The target was an SMI1/KNR4 family protein from Flavobacterium, possibly a single domain of it. Its binding site spread across several strands and adjoining loops, with a helix at one edge, and mixed aromatic and acidic side chains. The binder was a nanobody (VHH) of 112 residues.

Target sequence: MKKIEFRKIDFSYGSLSEEKIIYAYGLDYDSLNEKHKSLFQIAWQGWTVQEVQLIINESKNLTGKEIYDYVVPGTELTISVDKDYAYFFDWKTPQEEEDFKWTFNEFIDFMEAFKDFISKNRPTD

Starting nanobody: EVQLVESGGGLVQAGGSLRLSCVASGITISKKAMAWYRQPPGNERDWVATIATNFTEYADSVKGRFTVSRDNAKNTLYLQMNSLEPEDTATYYCWDVRFKIWGQGTLVTVSS

This is the structural model for those sequences.
């Protein structure tokens, strides 16, 4: 599997209301290929360790045929998780196929790594 | 089998209100992202609203007038539509992003 890199992204450029630096946490676009383009939308300033851990916990608590859907705020990205796979969709284009899927374990490994990245790069408060 | 059944549509005068229901079977919607779409006569389906565990969003054309919600005990998604306008005339569908399943739709007609 191609190595995906995380990135702290300066979102301040688009904000005209304050002179404060605004950061989002997401992926390095150069580490993605065309098959993973929905992941370009994972960047969000609201990511915290707690938010990522919530997704991990909800995913691990799934039983039987249950499905957990998480929508990344401010984006079209939906992550749809069952006990076997995580599916990645653009939720505003209802006819479209999922962009891609990962096995459950690949998804959890990704989310744990993302959580660790956020932990190391987000100022504590 | 996963099925979605919409109801609650009808004829209403401009300024009126309706509440649409979508009953799901074969899937538990409590942790899912669910959406409402509408298809005006002779046009493509347009997104109306989305609800998920962490997120609710509305199309600009309905923001402030429509409210999406769900009752997990009844496995039912709702769309409360207030201050209806003739431009809201459409067949309304609930939709499941994972299975790409539409209900059969419920017609809303708003007369002037």

All structures and outcomes described here were predicted by a model, and none was tested experimentally. Numbering runs sequentially along each chain, without an antibody scheme. Each variant was built on, and compared with, the best design so far, called the working design.

## Variant 1: K31R/E57F/R98P

In CDR1, K31 formed a salt bridge with the target's E58, lay against Y68 and shared a backbone hydrogen bond with D69. E57 in CDR2 grazed target W91. In CDR3, R98 rested on the target's I67, Y87 and F89, hydrogen-bonded to S80 and paired with D82. Predicted binding was greatly reduced, and no reliable pose emerged. Proline could supply neither polar interaction of R98, a plausible cause among three changes.

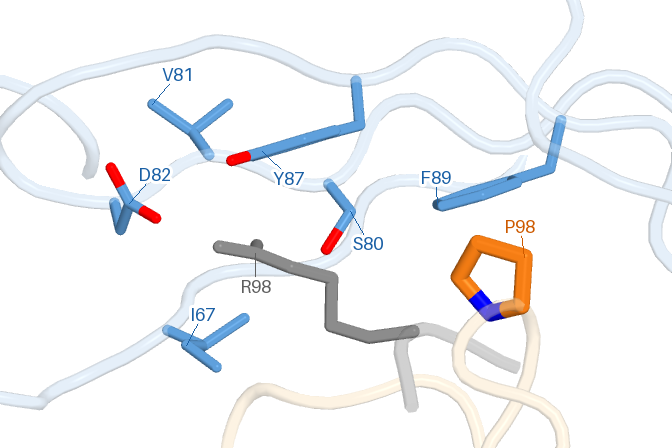
R98P laid onto the earlier design's pose near target S80, D82 and Y87, with the old side chain gray, the new one orange and target residues blue. Only one of the repeated predictions is pictured each time, with dashes for its possible hydrogen bonds; a bond that most other predictions lack is treated as absent in the text.

## Variant 2: K31H/A52R/R98W

K31 and R98, the partners of target E58 and D82, were replaced along with A52, a CDR2 residue just reaching target V71. The modelled interface deteriorated sharply, leaving the nanobody's placement uncertain. Tryptophan is uncharged and histidine largely so, which probably cost both salt bridges.

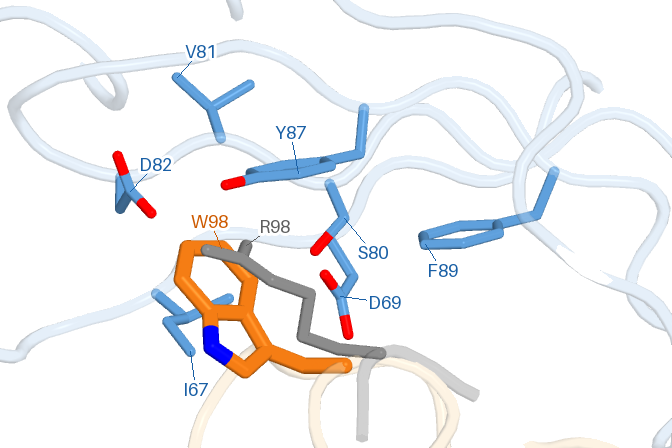
R98W laid onto the earlier design's pose beside target I67, D82, Y87 and F89.

## Variant 3: A33N/N54V

A33 in CDR1 touched target D69 and bonded to it through the backbone. N54 in CDR2 lay against target Y70 and hydrogen-bonded to the backbone of V71. This variant was far inferior by the score and had no dependable pose. Valine lacks the amide of N54, although A33N may also have contributed.

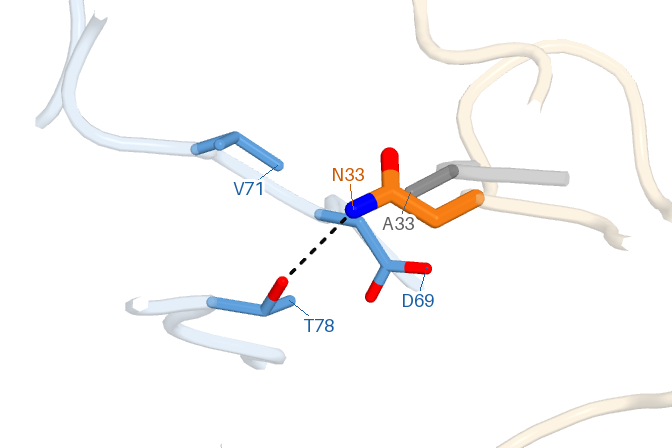
A33N with target D69, V71 and T78.

## Variant 4: F55Y/K100N

F55 in CDR2 covered the target's V71, P73 and W91. K100 in CDR3 touched target F89, E96 and E97, bonded to the E96 backbone and paired with E98. Predicted binding improved, and this became the working design.

Y55 kept V71 and P73 and added a hydrogen bond to the backbone of target G74, while N100 lay along target Q95 and E96, bonding to the Q95 backbone. Binder W95 gained contact with target W91. These additions apparently outweighed the lost salt bridge, though neither replacement was tested alone.

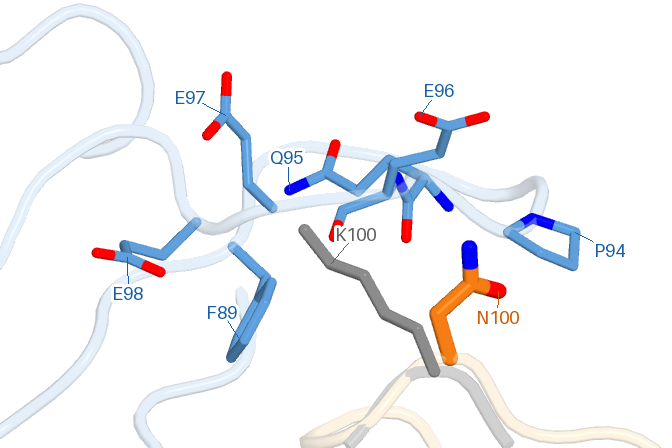
K100N beside target F89, Q95, E96 and E98.

## Variant 5: N54G/R98Q

The side chains replaced here had hydrogen-bonded to the target's V71 backbone (N54) and engaged its S80 and D82 (R98). A large deterioration of the modelled interface followed, with no trustworthy pose. Glycine has no side chain and glutamine no charge, so two polar anchors were probably weakened together.

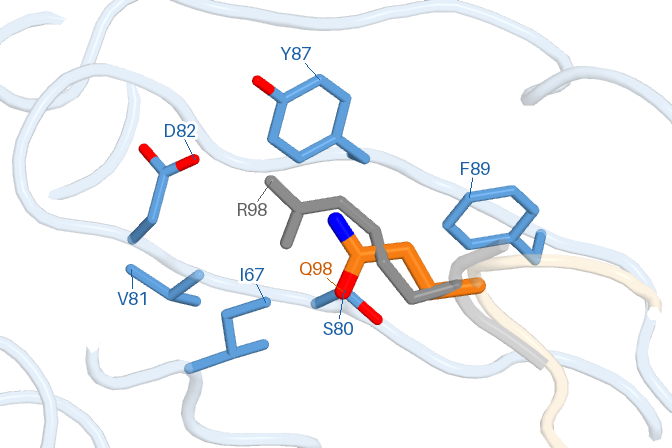
R98Q with target S80, D82, Y87 and F89.

## Variant 6: K31Y/K32R/Y55S

In CDR1, K31 paired with target E58, and K32 paired with target D69 while touching I67. Y55 covered target V71 and P73. Predicted binding was much reduced. Y31 and R32 kept contact with target Y68 and I67, respectively, but neither formed a salt bridge, and S55 scarcely reached V71. New target contacts from binder T53 and E57 apparently could not compensate.

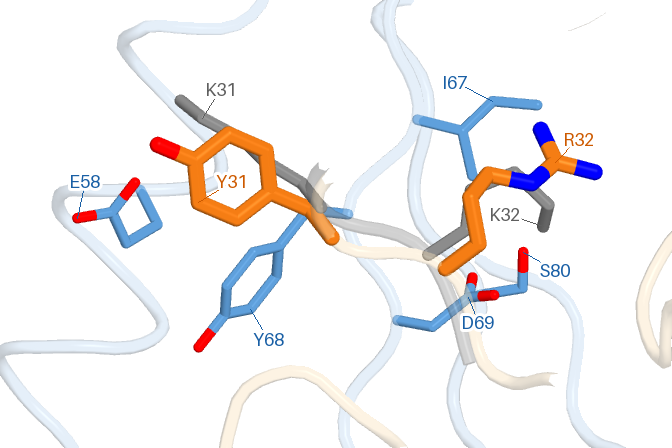
K31Y and K32R near target E58, I67, Y68 and D69.

## Variant 7: N54M/Y55W

N54 and Y55 had hydrogen-bonded to the target backbone at V71 and G74. The variant was inferior by the score. M54 found no stable contact, and W55 still covered V71 and P73 but made no bond to G74. Binder D96 also came near the like-charged target D69. Hydrophobic bulk seemed a poor substitute for the hydrogen bonds.

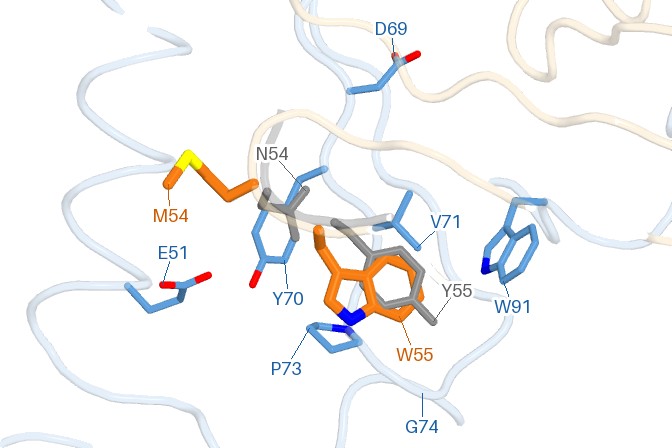
N54M and Y55W beside target Y70, V71, P73 and G74.

## Variant 8: N54V/Y55L

The same two CDR2 residues, which lay along the target from Y70 to G74, became aliphatic. The modelled interface deteriorated. V54 only brushed target E51 and Y70, L55 retained V71 and P73, and binder D96 again approached target D69. Neither side chain could hydrogen-bond, supporting the same interpretation.

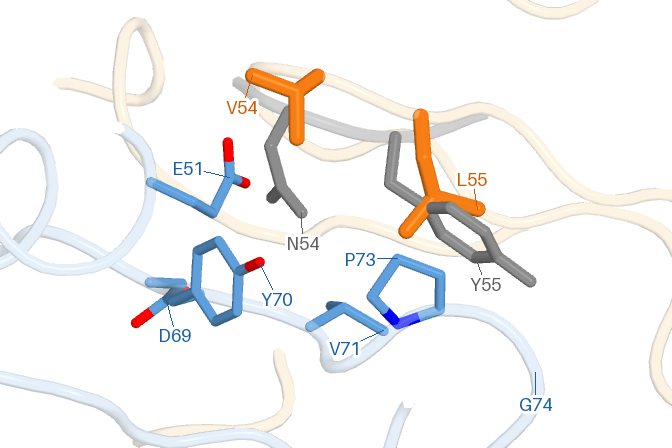
N54V and Y55L near target E51, Y70, V71 and P73.

## Variant 9: A33L/V97I

A33 sat against target D69, and V97 in CDR3 against target F89 and W91. Predicted binding was essentially unchanged, so the working design stayed. Both larger residues reached target T78, and L33 also reached W91. Losses elsewhere, including the bond from binder Y55 to target G74, may have offset the added packing.

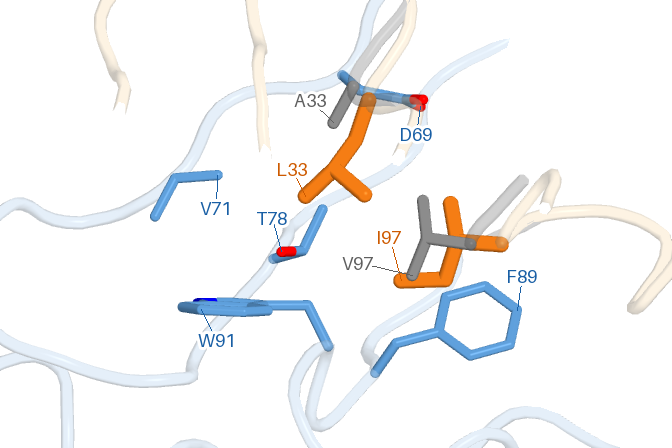
A33L and V97I with target D69, T78, F89 and W91.

## Variant 10: A52L/N54D/V97Y

A52 touched target V71, N54 bonded to that residue's backbone, and V97 met target F89 and W91. By the score the result was far inferior, and its pose was unresolved. Aspartate brought negative charge toward an acidic surface while the other replacements added bulk; either could have been responsible.

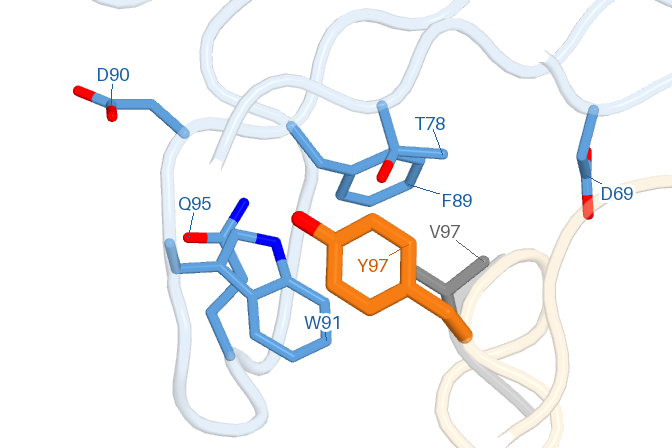
V97Y laid onto the earlier design's pose near target T78, F89 and W91.

## Variant 11: K31P/K32P

These CDR1 lysines formed salt bridges with target E58 and D69, and the K31 backbone also bonded to D69. Predicted binding fell steeply, with no credible pose. Consecutive prolines removed both charges and both backbone NH groups, and probably distorted the loop.

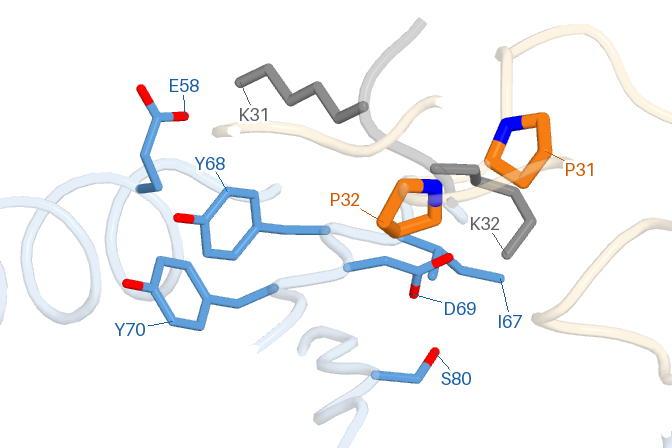
K31P and K32P laid onto the earlier design's pose beside target E58, Y68 and D69.

## Variant 12: K32F/R98K

K32 and R98 both touched target I67 and paired with D69 and D82, respectively. The modelled interface deteriorated severely, and the nanobody could not be placed with confidence. Phenylalanine removed a charge, while lysine kept one but lacked arginine's flat, multiply bonding guanidinium group. Their effects could not be separated.

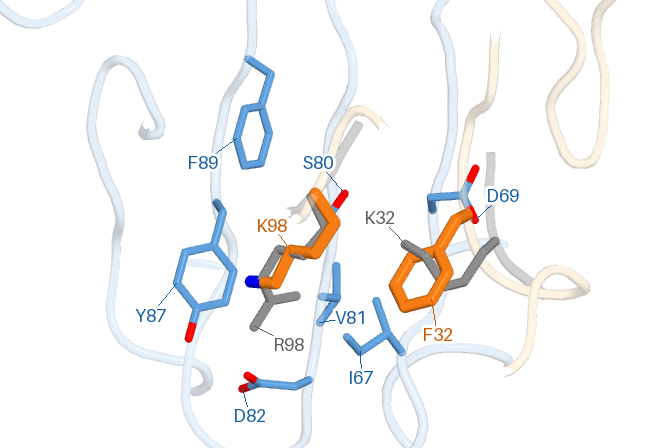
K32F and R98K with target I67, D69, S80 and D82.

## Variant 13: R98K/F99N/N100L

In CDR3, R98 engaged target S80 and D82, F99 rested on target I67, and N100 bonded to the backbone of target Q95. Predicted binding was greatly reduced. K98 preserved the salt bridge and packing but lost the hydrogen bond to S80. N99 hardly met I67, and L100 touched Q95 and E96 without bonding. Retaining the charge was evidently insufficient to offset these combined losses.

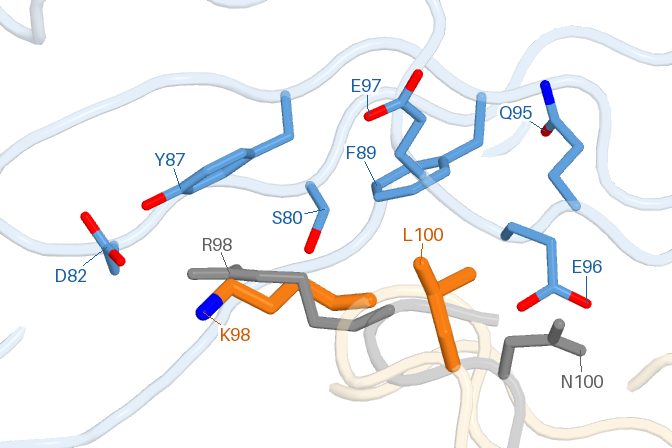
R98K and N100L near target S80, D82, Q95 and E96.

## Variant 14: A33Q/T53P

A33 contacted target D69, while T53 in CDR2 only skimmed target Y68 and D69. The variant was superior by the score and became the working design. Q33 kept the backbone bond to D69, extended to target V71, T78 and W91, and hydrogen-bonded to T78. P53 settled against Y68. Fuller packing, and perhaps a stiffer CDR2, could explain the pair's advantage.

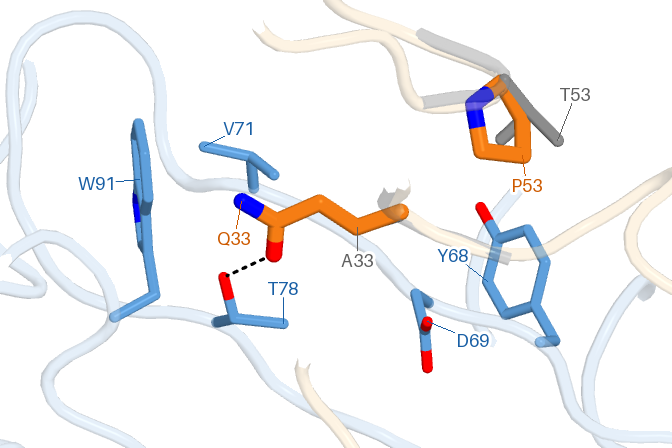
A33Q and T53P with target Y68, D69, V71, T78 and W91.

## Variant 15: K32R/Y55F/R98G

K32 paired with target D69, Y55 bonded to the backbone of target G74, and R98 spanned the target patch around S80 and D82. The modelled interface deteriorated markedly. R32 kept its salt bridge and bonded to S80, but F55 lost the G74 bond and G98 merely grazed target F89. Binder Y37, E57 and W95 also lost contacts. Removing the arginine side chain at 98 was probably the heaviest cost.

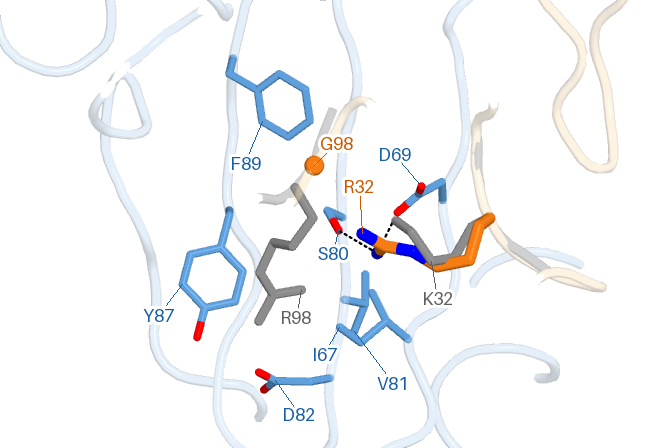
K32R and R98G beside target I67, D69, S80 and D82.

## Variant 16: Y55R/R98F

Y55 lay on target V71 and P73, and R98 combined packing with bonds to target S80 and D82. Predicted binding was reduced. R55 kept its packing and bonded to the backbone of target V72 and T75. F98 covered target I67, Y87 and F89 but made neither polar interaction, suggesting that packing alone was inadequate there. Binder E57 also lost a salt bridge to target K92.

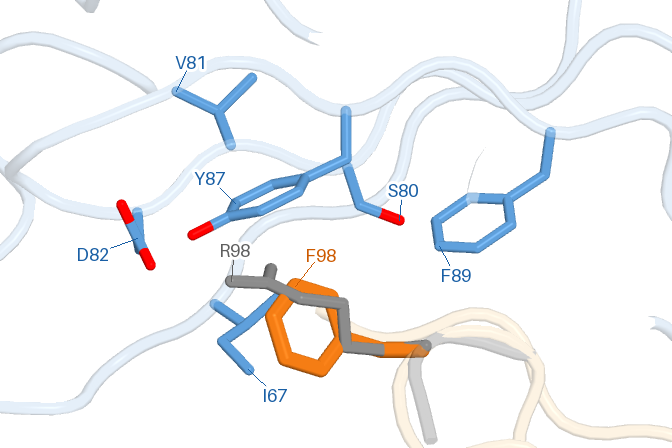
R98F among target I67, S80, D82, Y87 and F89.

## Variant 17: K32R/Q33L/V97K

K32 paired with target D69, Q33 hydrogen-bonded to target T78, and V97 touched target F89. The modelled interface improved, and all three replacements entered the working design.

K97 stretched past target T78, F89 and K92 to bond with the backbone of W91 and T93. R32 touched only target I67, while L33 kept D69 and V71 but gave up T78 and W91. Because those two positions lost interactions, K97 was the likeliest source of the gain, although it was not isolated.

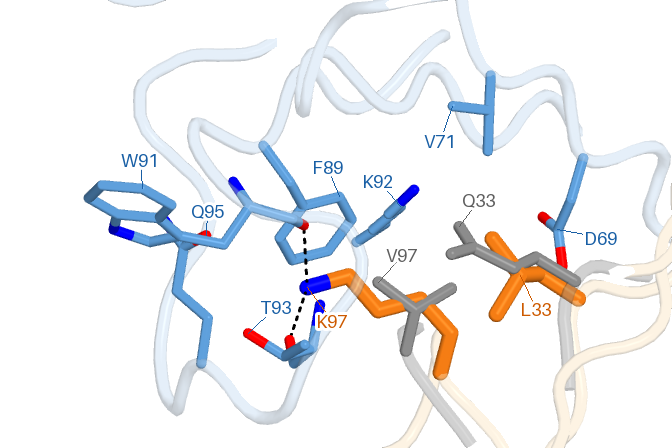
Q33L and V97K with target D69, V71, F89, W91 and T93.

## Variant 18: P53N/K97F

P53 rested on target Y68, and K97 bonded to the backbone of target W91 and T93. This variant proved inferior by the score and was set aside. N53 still touched Y68, and F97 packed broadly from target T78 and F89 to K92 and Q95, but both backbone bonds disappeared. That loss was the likely cause, though N53 may also have loosened CDR2.

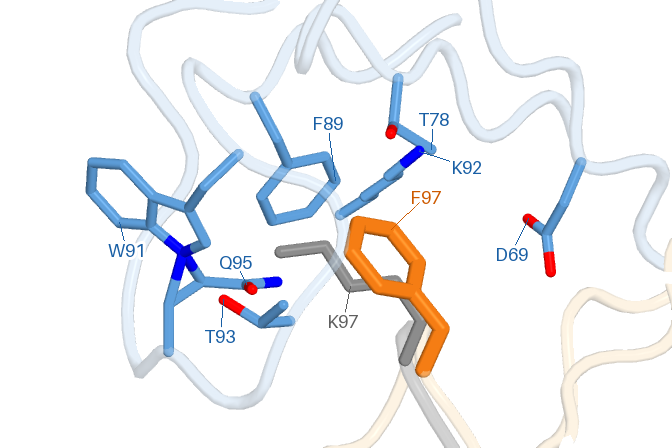
K97F near target T78, F89, W91, K92 and T93.

## What the target wanted

Variant 17 was the best design overall. It carried K32R/A33L/T53P/F55Y/V97K/K100N and was far superior to the start by the score, with a confidently modelled interface.

Final nanobody: EVQLVESGGGLVQAGGSLRLSCVASGITISKRLMAWYRQPPGNERDWVATIAPNYTEYADSVKGRFTVSRDNAKNTLYLQMNSLEPEDTATYYCWDKRFNIWGQGTLVTVSS

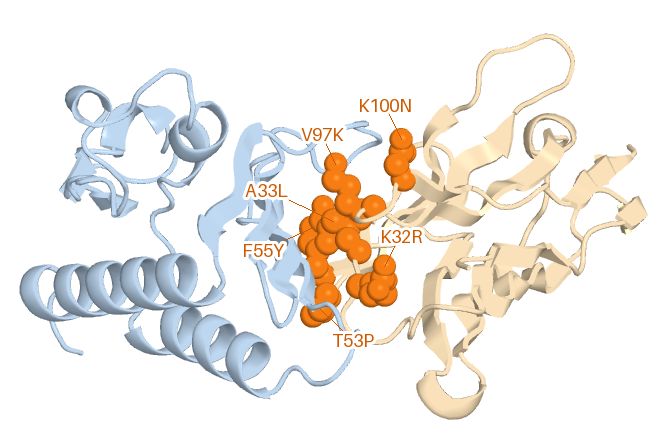
The final complex, with the target pale blue, the binder pale orange and side chains differing from the start shown as orange spheres.

The predictions favored long, basic side chains at three binder positions: K31 against target E58, R98 against S80 and D82, and K97 reaching the backbone of W91 and T93. Every variant that replaced K31 or R98 fared worse, even with the charge conserved, although other replacements always accompanied them.

Packing surrounded these anchors. Binder R32 and F99 met target I67, P53 met Y68, and Y37, W95 and W102 gathered on P94. Position 33 accommodated leucine or glutamine while keeping its backbone bond to target D69. Tyrosine was preferred at 55, where it finally hydrogen-bonded to target K92, also the salt-bridge partner of binder E57. No variant replacing N54 was favored, although that residue was not among the final contacts.

The predictions argued against consecutive prolines in CDR1, against simultaneous hydrophobic replacements at 54 and 55, and against trading the polar tips of K97 or R98 for aromatic bulk.